The target is a bacterial DUF1064 domain-containing protein.

Target sequence: MSQRVYEDVGRGRYDINGKEMFFRSKWEANYALYLDFLVKQKQIKKWAYEEDTFIFDKIKFGTRSYKPDFKVYNEDKNFEYHEVKGHMTARSKTQIKRMAKYYPDIKLIIIDEDIYEDIKKKLGKMLKFY

Starting minibinder sequence: MSLEELKERVRELVEEVRKAKAEGRSVPYSEVKRLIEEIKREDPSVKLGFYESGNYLDITLILSDGSAAIFTGRKDENGEYLIKLVFYEPR

Modelled complex:
């Protein structure tokens, strides 16, 4: 049996309303389509993919970092991060705990499978999810 | 609320949500809202994220001893957020 299904859900370039962008998964590409819809509905101002990297100040063990999937702007200085997670791994749990510990004022929202599937059910056909 | 009381409340919430999942149901946010609001007003040493984003709700609880619980919720047809446990790591 071919492993081609894996390639179809994975990393690659996607068209987001006329703009070609690289995403690490189909879910991320589809979430970008959703965020773009929210921009068109004026529910958010803009969004960016993997725009910021957070460094955790853990001198004992060297530098560790975390790059949230999406930065979502309600205004230029009013933003939050969305992390699209189909499955919560030990690494993801550690990153989330470190964000809460070292950057408590940063708003990080987890878009899990239930939230993603609800968006897809309600809007996936209209937004032409991949 | 003391840290130990808060830890007990979080443990009970996690167990209720786990029980609901095993029974094929979800916990309405309205049933836990009072606890979440108390946490939001509590001792500044507690790390708490609580966010409402359209039809979705995220609750991140990081206690001062390092224990953590994360819940997400989606709004049902009645406007009620139905929460689920994303992960729980007690200390």
């Amino acid at each position: 049996m071919s492993q081609r299904v894996y390639e179809d859900v994975g990393r690659g370039r996607y068209d987001i309303n006329g703009k070609e962008m690289f995403f690490r998964s189909k879910w991320e590409a589809n979430y970008a389509l959703y965020l773009d819809f929210l921009v068109k509905q004026k529910q958010i101002k803009k969004w960016a993919y993997e725009e910021d990297t957070f460094i955790f100040d853990k001198i004992k063990f060297g530098t560790r970092s975390y790059k949230p999937d999406f930065k979502v702007y309600n205004e230029d200085k009013n933003f939050e991060y969305h992390e699209v997670k189909g499955h919560m791994t030990a690494r993801s749990k550690t990153q989330i705990k470190r964000m809460a510990k070292y950057y408590p004022d940063i708003k990080l929202i987890i878009i899990d499978e239930d939230i993603y599937e609800d968006i897809k059910k309600k809007l996936g056909k209209m937004l032409k999810f991949y | 609320m003391s840290l130990e009381e808060l830890k007990e409340r979080v443990r009970e919430l996690v167990e209720e949500v786990r029980k609901a999942k095993a029974e094929g149901r979800s916990v309405p946010y309205s049933e836990v809202k009072r606890l979440i609001e108390e946490i939001k007003r509590e001792d500044p040493s507690v790390k708490l994220g609580f966010y409402e984003s359209g039809n979705y709700l995220d609750i991140t609880l990081i206690l001062s001893d390092g224990s953590a619980a994360i819940f997400t919720g989606r709004k049902d047809e009645n406007g009620e957020y139905l929460i689920k446990l994303v992960f729980y790591e007690p200390r």

Every structure and binding change described here is a model's prediction, not a measurement.

## Candidate 1: R74K

What does R74K, an exchange of positive side chains on the binder's third strand, do to binding? It is predicted to be tolerated, with essentially no change, and the starting design remains the parent on which mutations are made.

R74 lies against the target's D114 and D118 and forms a salt bridge with D118. Lysine touches both aspartates but pairs with D114, apparently an even trade.

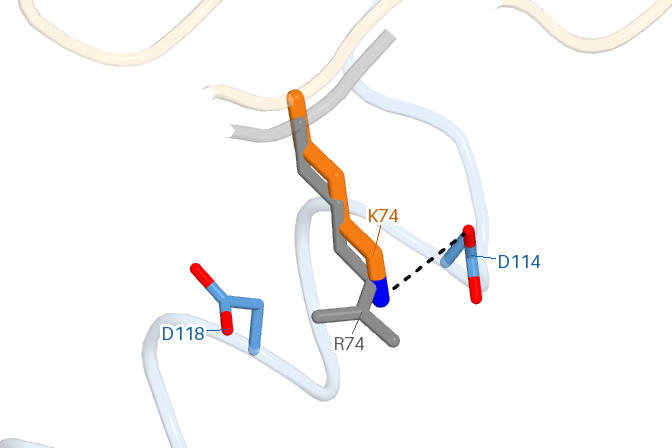
R74K beside target residues D114 and D118, with the old side chain in gray, the new one in orange and the target's residues in blue. Throughout, dashed lines are the polar contacts of just the one model drawn; the text counts only contacts that most of the models share.

## Candidate 2: I62L+R74H

How does the binder fare with I62L+R74H, on its second and third strands? The pair is disfavored by the calculation and is dropped.

In the parent, I62 rests on the target's A100, while R74 pairs with the target's D118. The candidate has no reliably modelled pose, so its contacts are unknown. Histidine, shorter and mostly uncharged, probably forfeits the salt bridge, though leucine's different branching could also matter.

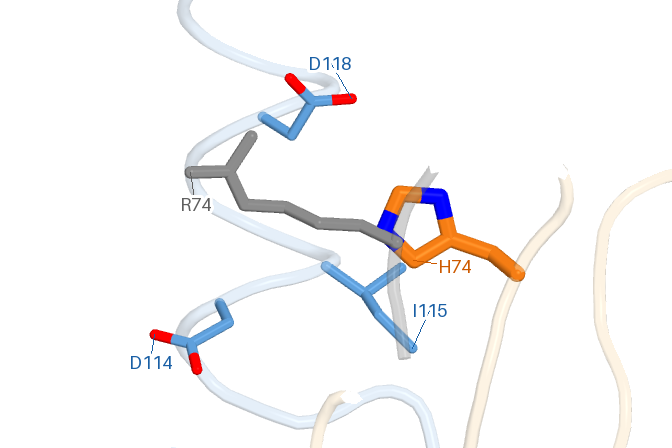
R74H with target residues D114, I115 and D118.

## Candidate 3: Y51Q+I70E

What follows from Y51Q+I70E, on the first and third strands? These mutations are expected to reduce affinity, so the parent stays.

The parent's Y51 lies against the target's I109, and its I70 just grazes the target's I96. The model cannot place the candidate with confidence. Removing an aromatic ring may cost nonpolar contact, and glutamate may be ill suited to a hydrophobic neighborhood, but the effects cannot be separated.

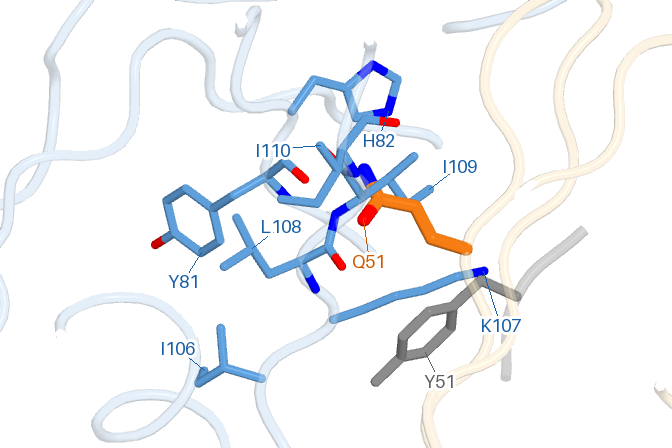
Y51Q laid onto the parent's pose, near target residues K107, L108 and I109.

## Candidate 4: Y51F+I70T

And if the same positions receive Y51F+I70T? This combination is predicted to be damaging and is set aside.

Phenylalanine keeps the ring that meets the target's I109 but lacks the hydroxyl, while threonine puts a smaller, more polar group at the position nearest the target's I96 of the two. With no dependable pose, either mutation could be responsible.

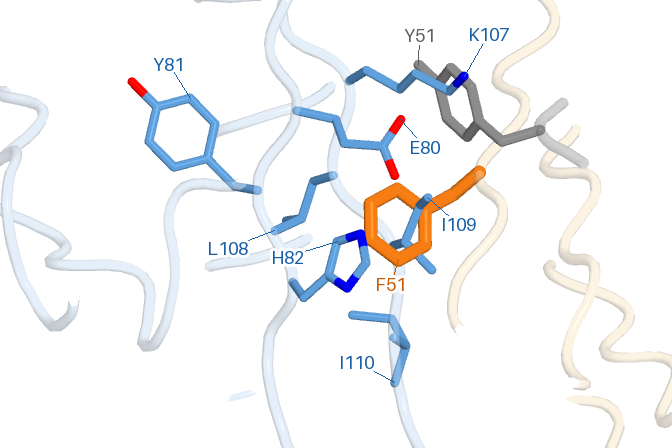
Y51F superimposed on the parent's pose, with target residues including E80, K107 and I109.

## Candidate 5: K47V+G49N

What happens when the first strand takes K47V+G49N? The calculation strongly favors this candidate, and it becomes the parent.

K47 only brushes the target's A100 and P104, and G49 has no consistent contact. Now valine sits against A100, a good nonpolar match, and asparagine hydrogen bonds to that residue's backbone.

Further along the strand, Y51 gains a hydrogen bond to the backbone of the target's P104, the E52 backbone gains one to the target's K107, and S53 gains one to the target's E80. In exchange, Y51 leaves the target's I109, and Y56 loses its packing and hydrogen bond with the target's D118. The benefit seems to come from a better seated first strand, though neither mutation can be credited alone.

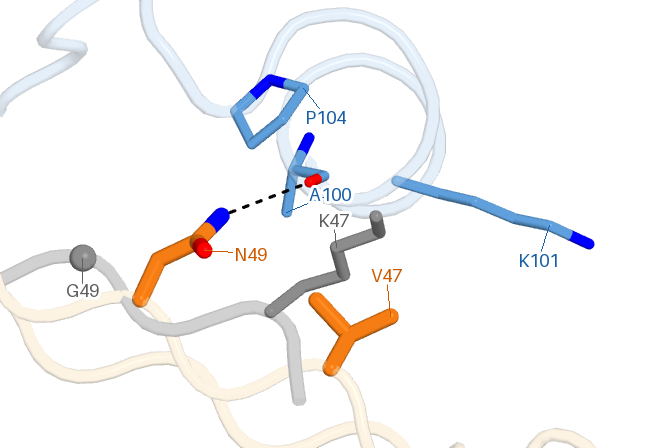
K47V+G49N with target residues A100, K101 and P104.

## Candidate 6: T60V+R74K

Does T60V+R74K, on the second and third strands, change the prediction? It is expected to enhance affinity, and both mutations are carried forward.

Position 60 touches the target's A100 before and after, but valine replaces a hydroxyl with a methyl group, which plausibly suits alanine better. K74 keeps the salt bridge to the target's D118, although it loses arginine's packing there and approaches the like-charged target residue K122. The neutral result for R74K alone points toward T60V, but that comparison involves a different parent.

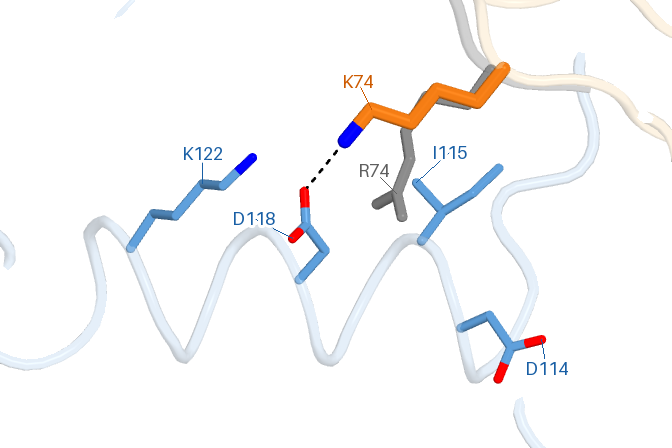
R74K among target residues D114, I115, D118 and K122.

## Candidate 7: N49W

What is the effect of N49W alone, on the first strand? It is predicted to be severely damaging, so N49 stays.

Asparagine's small amide hydrogen bonds to the backbone of the target's A100. With tryptophan, no trustworthy pose emerges. The bulky ring probably cannot reproduce that bond in the space available.

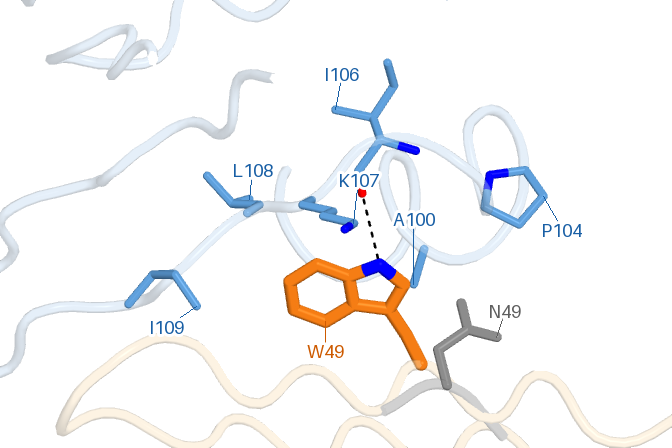
N49W with nearby target residues, including A100, P104 and I106.

## Candidate 8: Y51I+K84Y

How does Y51I+K84Y, on the first and fourth strands, compare with the parent? A large reduction in affinity is expected, and neither mutation is kept.

The parent's Y51 hydrogen bonds to the target's P104 backbone and leans on its K107, while the binder's K84 touches the target's D114. Isoleucine's side chain cannot make that bond, and tyrosine at 84 removes a positive charge beside an acid. Either loss might explain the result, but the candidate's placement is uncertain.

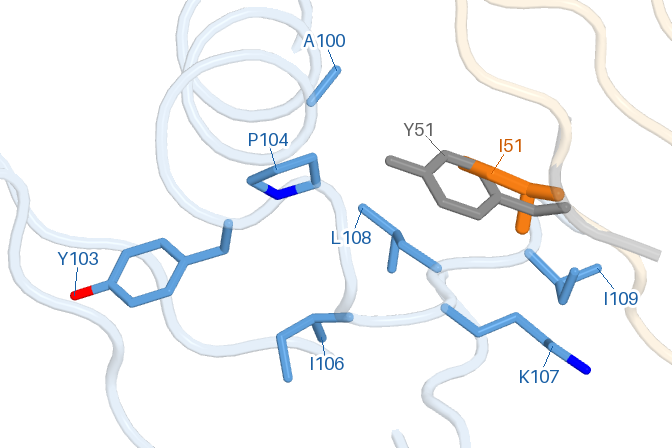
Y51I laid onto the parent's pose, near target residues P104, I106 and K107.

## Candidate 9: K84L+F87R

What comes of changing the fourth strand with K84L+F87R? The candidate is strongly disfavored by the calculation and is discarded.

F87 normally lies against the target's M88, K93 and I96. Arginine would bring a charge to those largely nonpolar contacts, close to a lysine, and leucine at 84 would remove the charge near the target's D114. Both explanations are inferences, since no reliable complex is predicted.

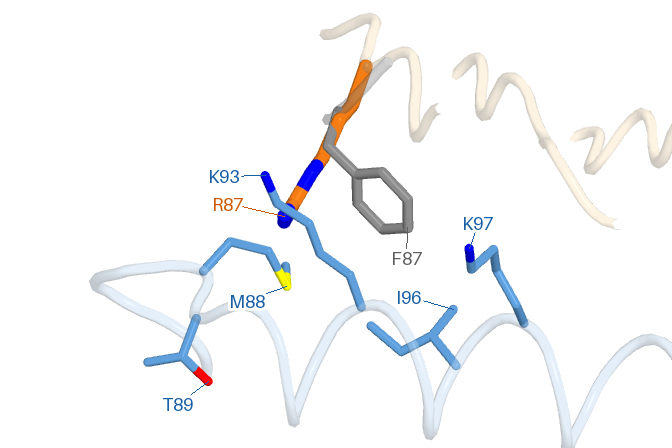
F87R overlaid on the parent's pose, with target residues including M88, K93 and I96.

## Candidate 10: Y51R+A68S

Where does Y51R+A68S, on the first and third strands, leave the design? It is predicted to be highly damaging, and the parent is retained.

Arginine still touches the target's K107 and reaches its L108, but hydrogen bonds to the target backbone at Y103 and I106 instead of P104. Serine barely reaches the target's K97, on which A68 rests. The binder's I70 also gains contact with the target's I96. These contacts do not readily explain so large a loss.

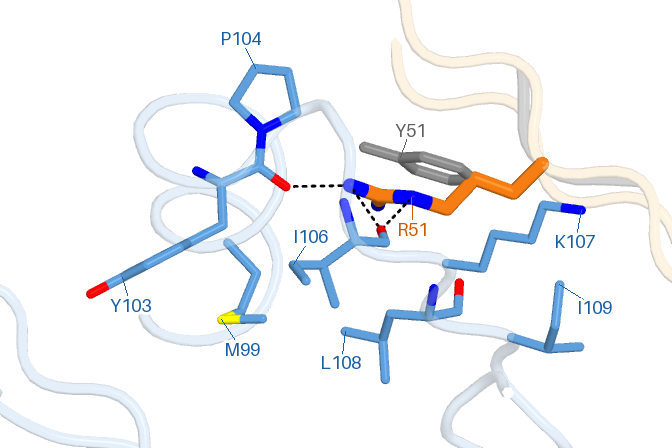
Y51R with target residues including Y103, I106, K107 and L108.

## Candidate 11: Y51R

What does Y51R do by itself? It is expected to reduce affinity sharply, so tyrosine stays.

Here arginine trades tyrosine's bond to the target's P104 backbone for bonds at M99 and I106, and lies against the target's A100, K107 and L108. The binder's V47 and D58 gain contacts with the target's K101 and I110, respectively. N49 now touches the target's A100 but loses its hydrogen bond there.

Y51R is thus sufficient for a large predicted loss. Both arginine candidates lack the ring and the P104 bond, suggesting that tyrosine's particular fit matters more than added contacts.

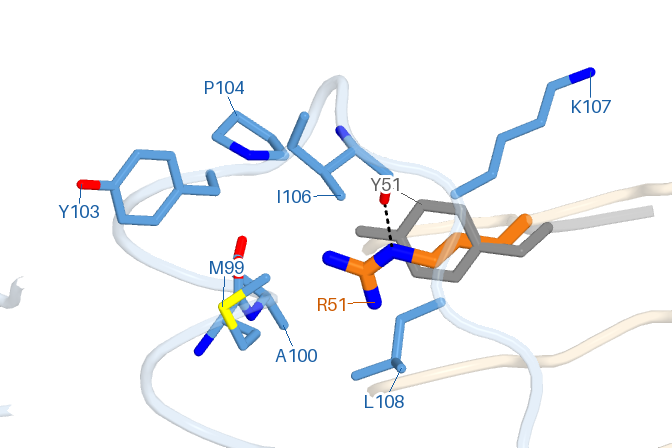
Y51R with target residues including M99, A100, I106 and K107.

## Candidate 12: V47D+F87Q

How do the first and fourth strands respond to V47D+F87Q? The calculation heavily disfavors the pair, which is not adopted.

In the parent, V47 meets the target's A100, and F87 covers the target's M88, K93 and I96. The candidate cannot be positioned confidently, but a charged aspartate and a polar glutamine are probably poor substitutes at these nonpolar contacts. Their separate costs are unknown.

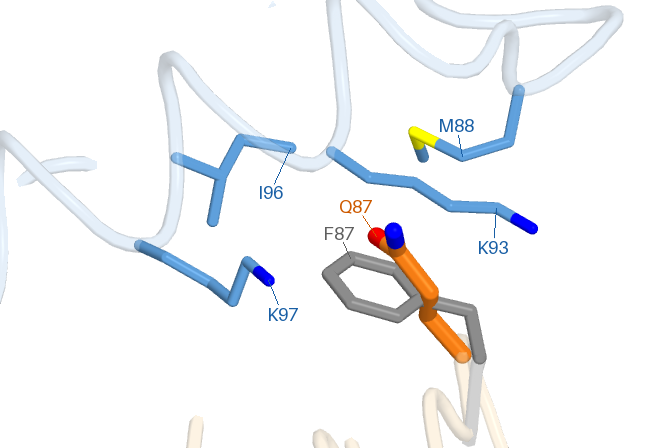
F87Q laid onto the parent's pose, beside target residues M88, K93, I96 and K97.

## Candidate 13: V47F+E80N

What about V47F+E80N, on the same two strands? Affinity is expected to fall steeply, leaving the parent in place.

The binder's E80 has no steady contact with the target, whereas V47 sits against the target's A100. Phenylalanine may be too large there, although without a dependable pose an indirect effect of E80N remains possible.

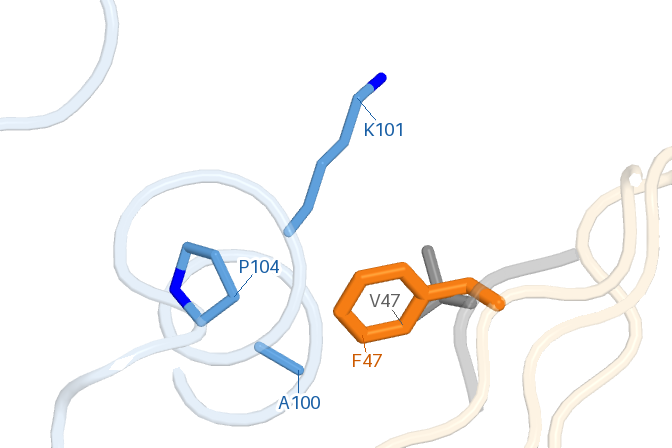
V47F with target residues A100, K101 and P104.

## Candidate 14: E52Y+E89I

What does the model make of E52Y+E89I, also on the first and fourth strands? The pair is predicted to be very damaging and goes no further.

E52 hydrogen bonds to the target's K107 through its own backbone, which tyrosine could in principle also do. E89 forms a salt bridge with the target's K97, which isoleucine cannot. That makes the lost bridge a plausible cause, but the new pose is unresolved and E52Y may contribute.

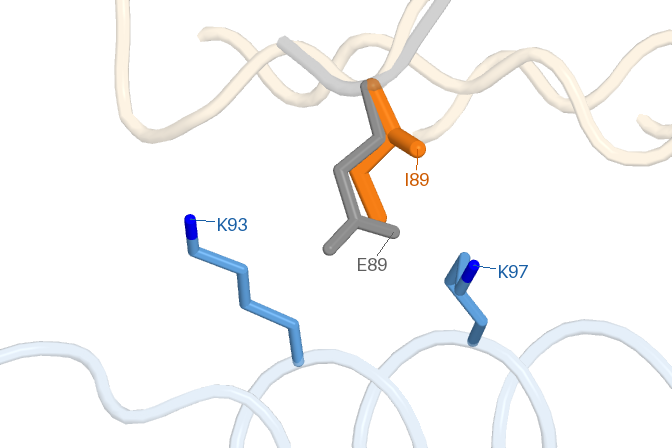
E89I superimposed on the parent's pose, with target residues K93 and K97.

## Candidate 15: F87V

How does F87V, a single mutation on the fourth strand, fare? It is strongly disfavored by the calculation, and F87 is kept.

No convincing pose is found. Valine is nonpolar but probably too short to span the target's M88, K93 and I96 as the ring does. Hydrophobicity alone appears insufficient here.

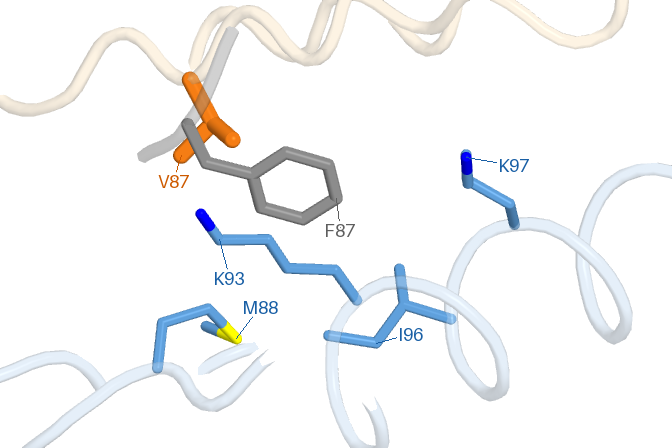
F87V overlaid on the parent's pose, near target residues M88, K93, I96 and K97.

## Candidate 16: D58T

What results from D58T, on the second strand? It is predicted to be advantageous and is carried forward.

Aspartate touches the target's I109 and hydrogen bonds to the backbone of its I110. Threonine keeps the bond and rests against I110 instead. Elsewhere, Y51 gains contact with the target's I106 and L108, T72 reaches the target's I110, and K74 is no longer close to the target's K122. An uncharged side chain with both a hydroxyl and a methyl group likely suits this hydrophobic strand better.

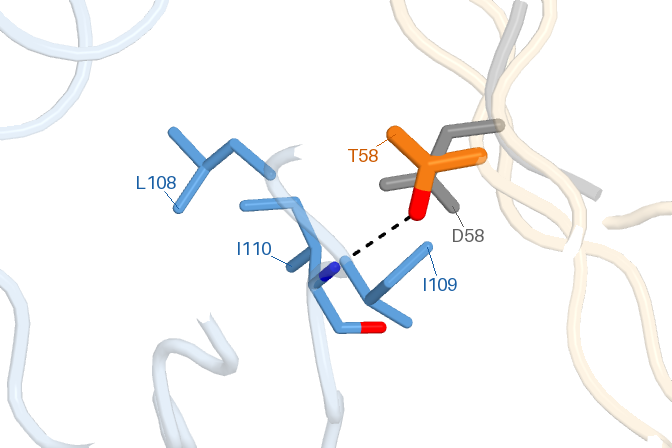
D58T with target residues L108, I109 and I110.

## What the target wants from a binder

The best design overall is candidate 16, carrying K47V+G49N+D58T+V60's parent mutation T60V+R74K. The calculation strongly favors it over the start and models its interface confidently.

Final sequence: MSLEELKERVRELVEEVRKAKAEGRSVPYSEVKRLIEEIKREDPSVVLNFYESGNYLTIVLILSDGSAAIFTGKKDENGEYLIKLVFYEPR

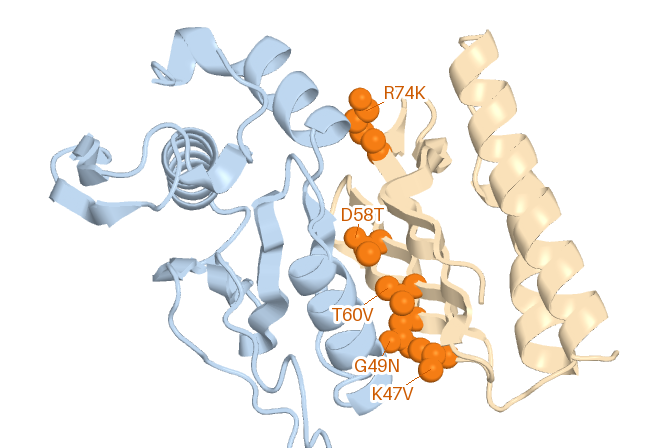
The whole final complex, with the target in pale blue, the binder in pale orange and side chains that differ from the start as orange spheres.

On the binder's first strand, the predictions favor a compact nonpolar V47 against the target's A100, with N49 and Y51 supplying an amide and an aromatic hydroxyl for hydrogen bonds to the target backbone at A100 and P104. The E52 backbone and S53 extend this bonding to the target's K107 and E80. On the second strand, they favor a small, neutral, polar T58 at the target's I110 and a nonpolar V60 at its A100, while Y56 covers the target's I115 and I119.

The remaining strands offer the F87 ring to the target's M88 and K93, T72 to its D112, and complementary charges: K74 to the target's D114 and D118, K84 to its D114, and E89 to its K97.

Single mutations argue against tryptophan at binder position 49, arginine at 51 and valine at 87. Less directly, the predictions for paired mutations discourage charge or bulk at 47, other replacements for Y51, polar side chains at 70 and 87, and removing the charges at 74, 84 and 89.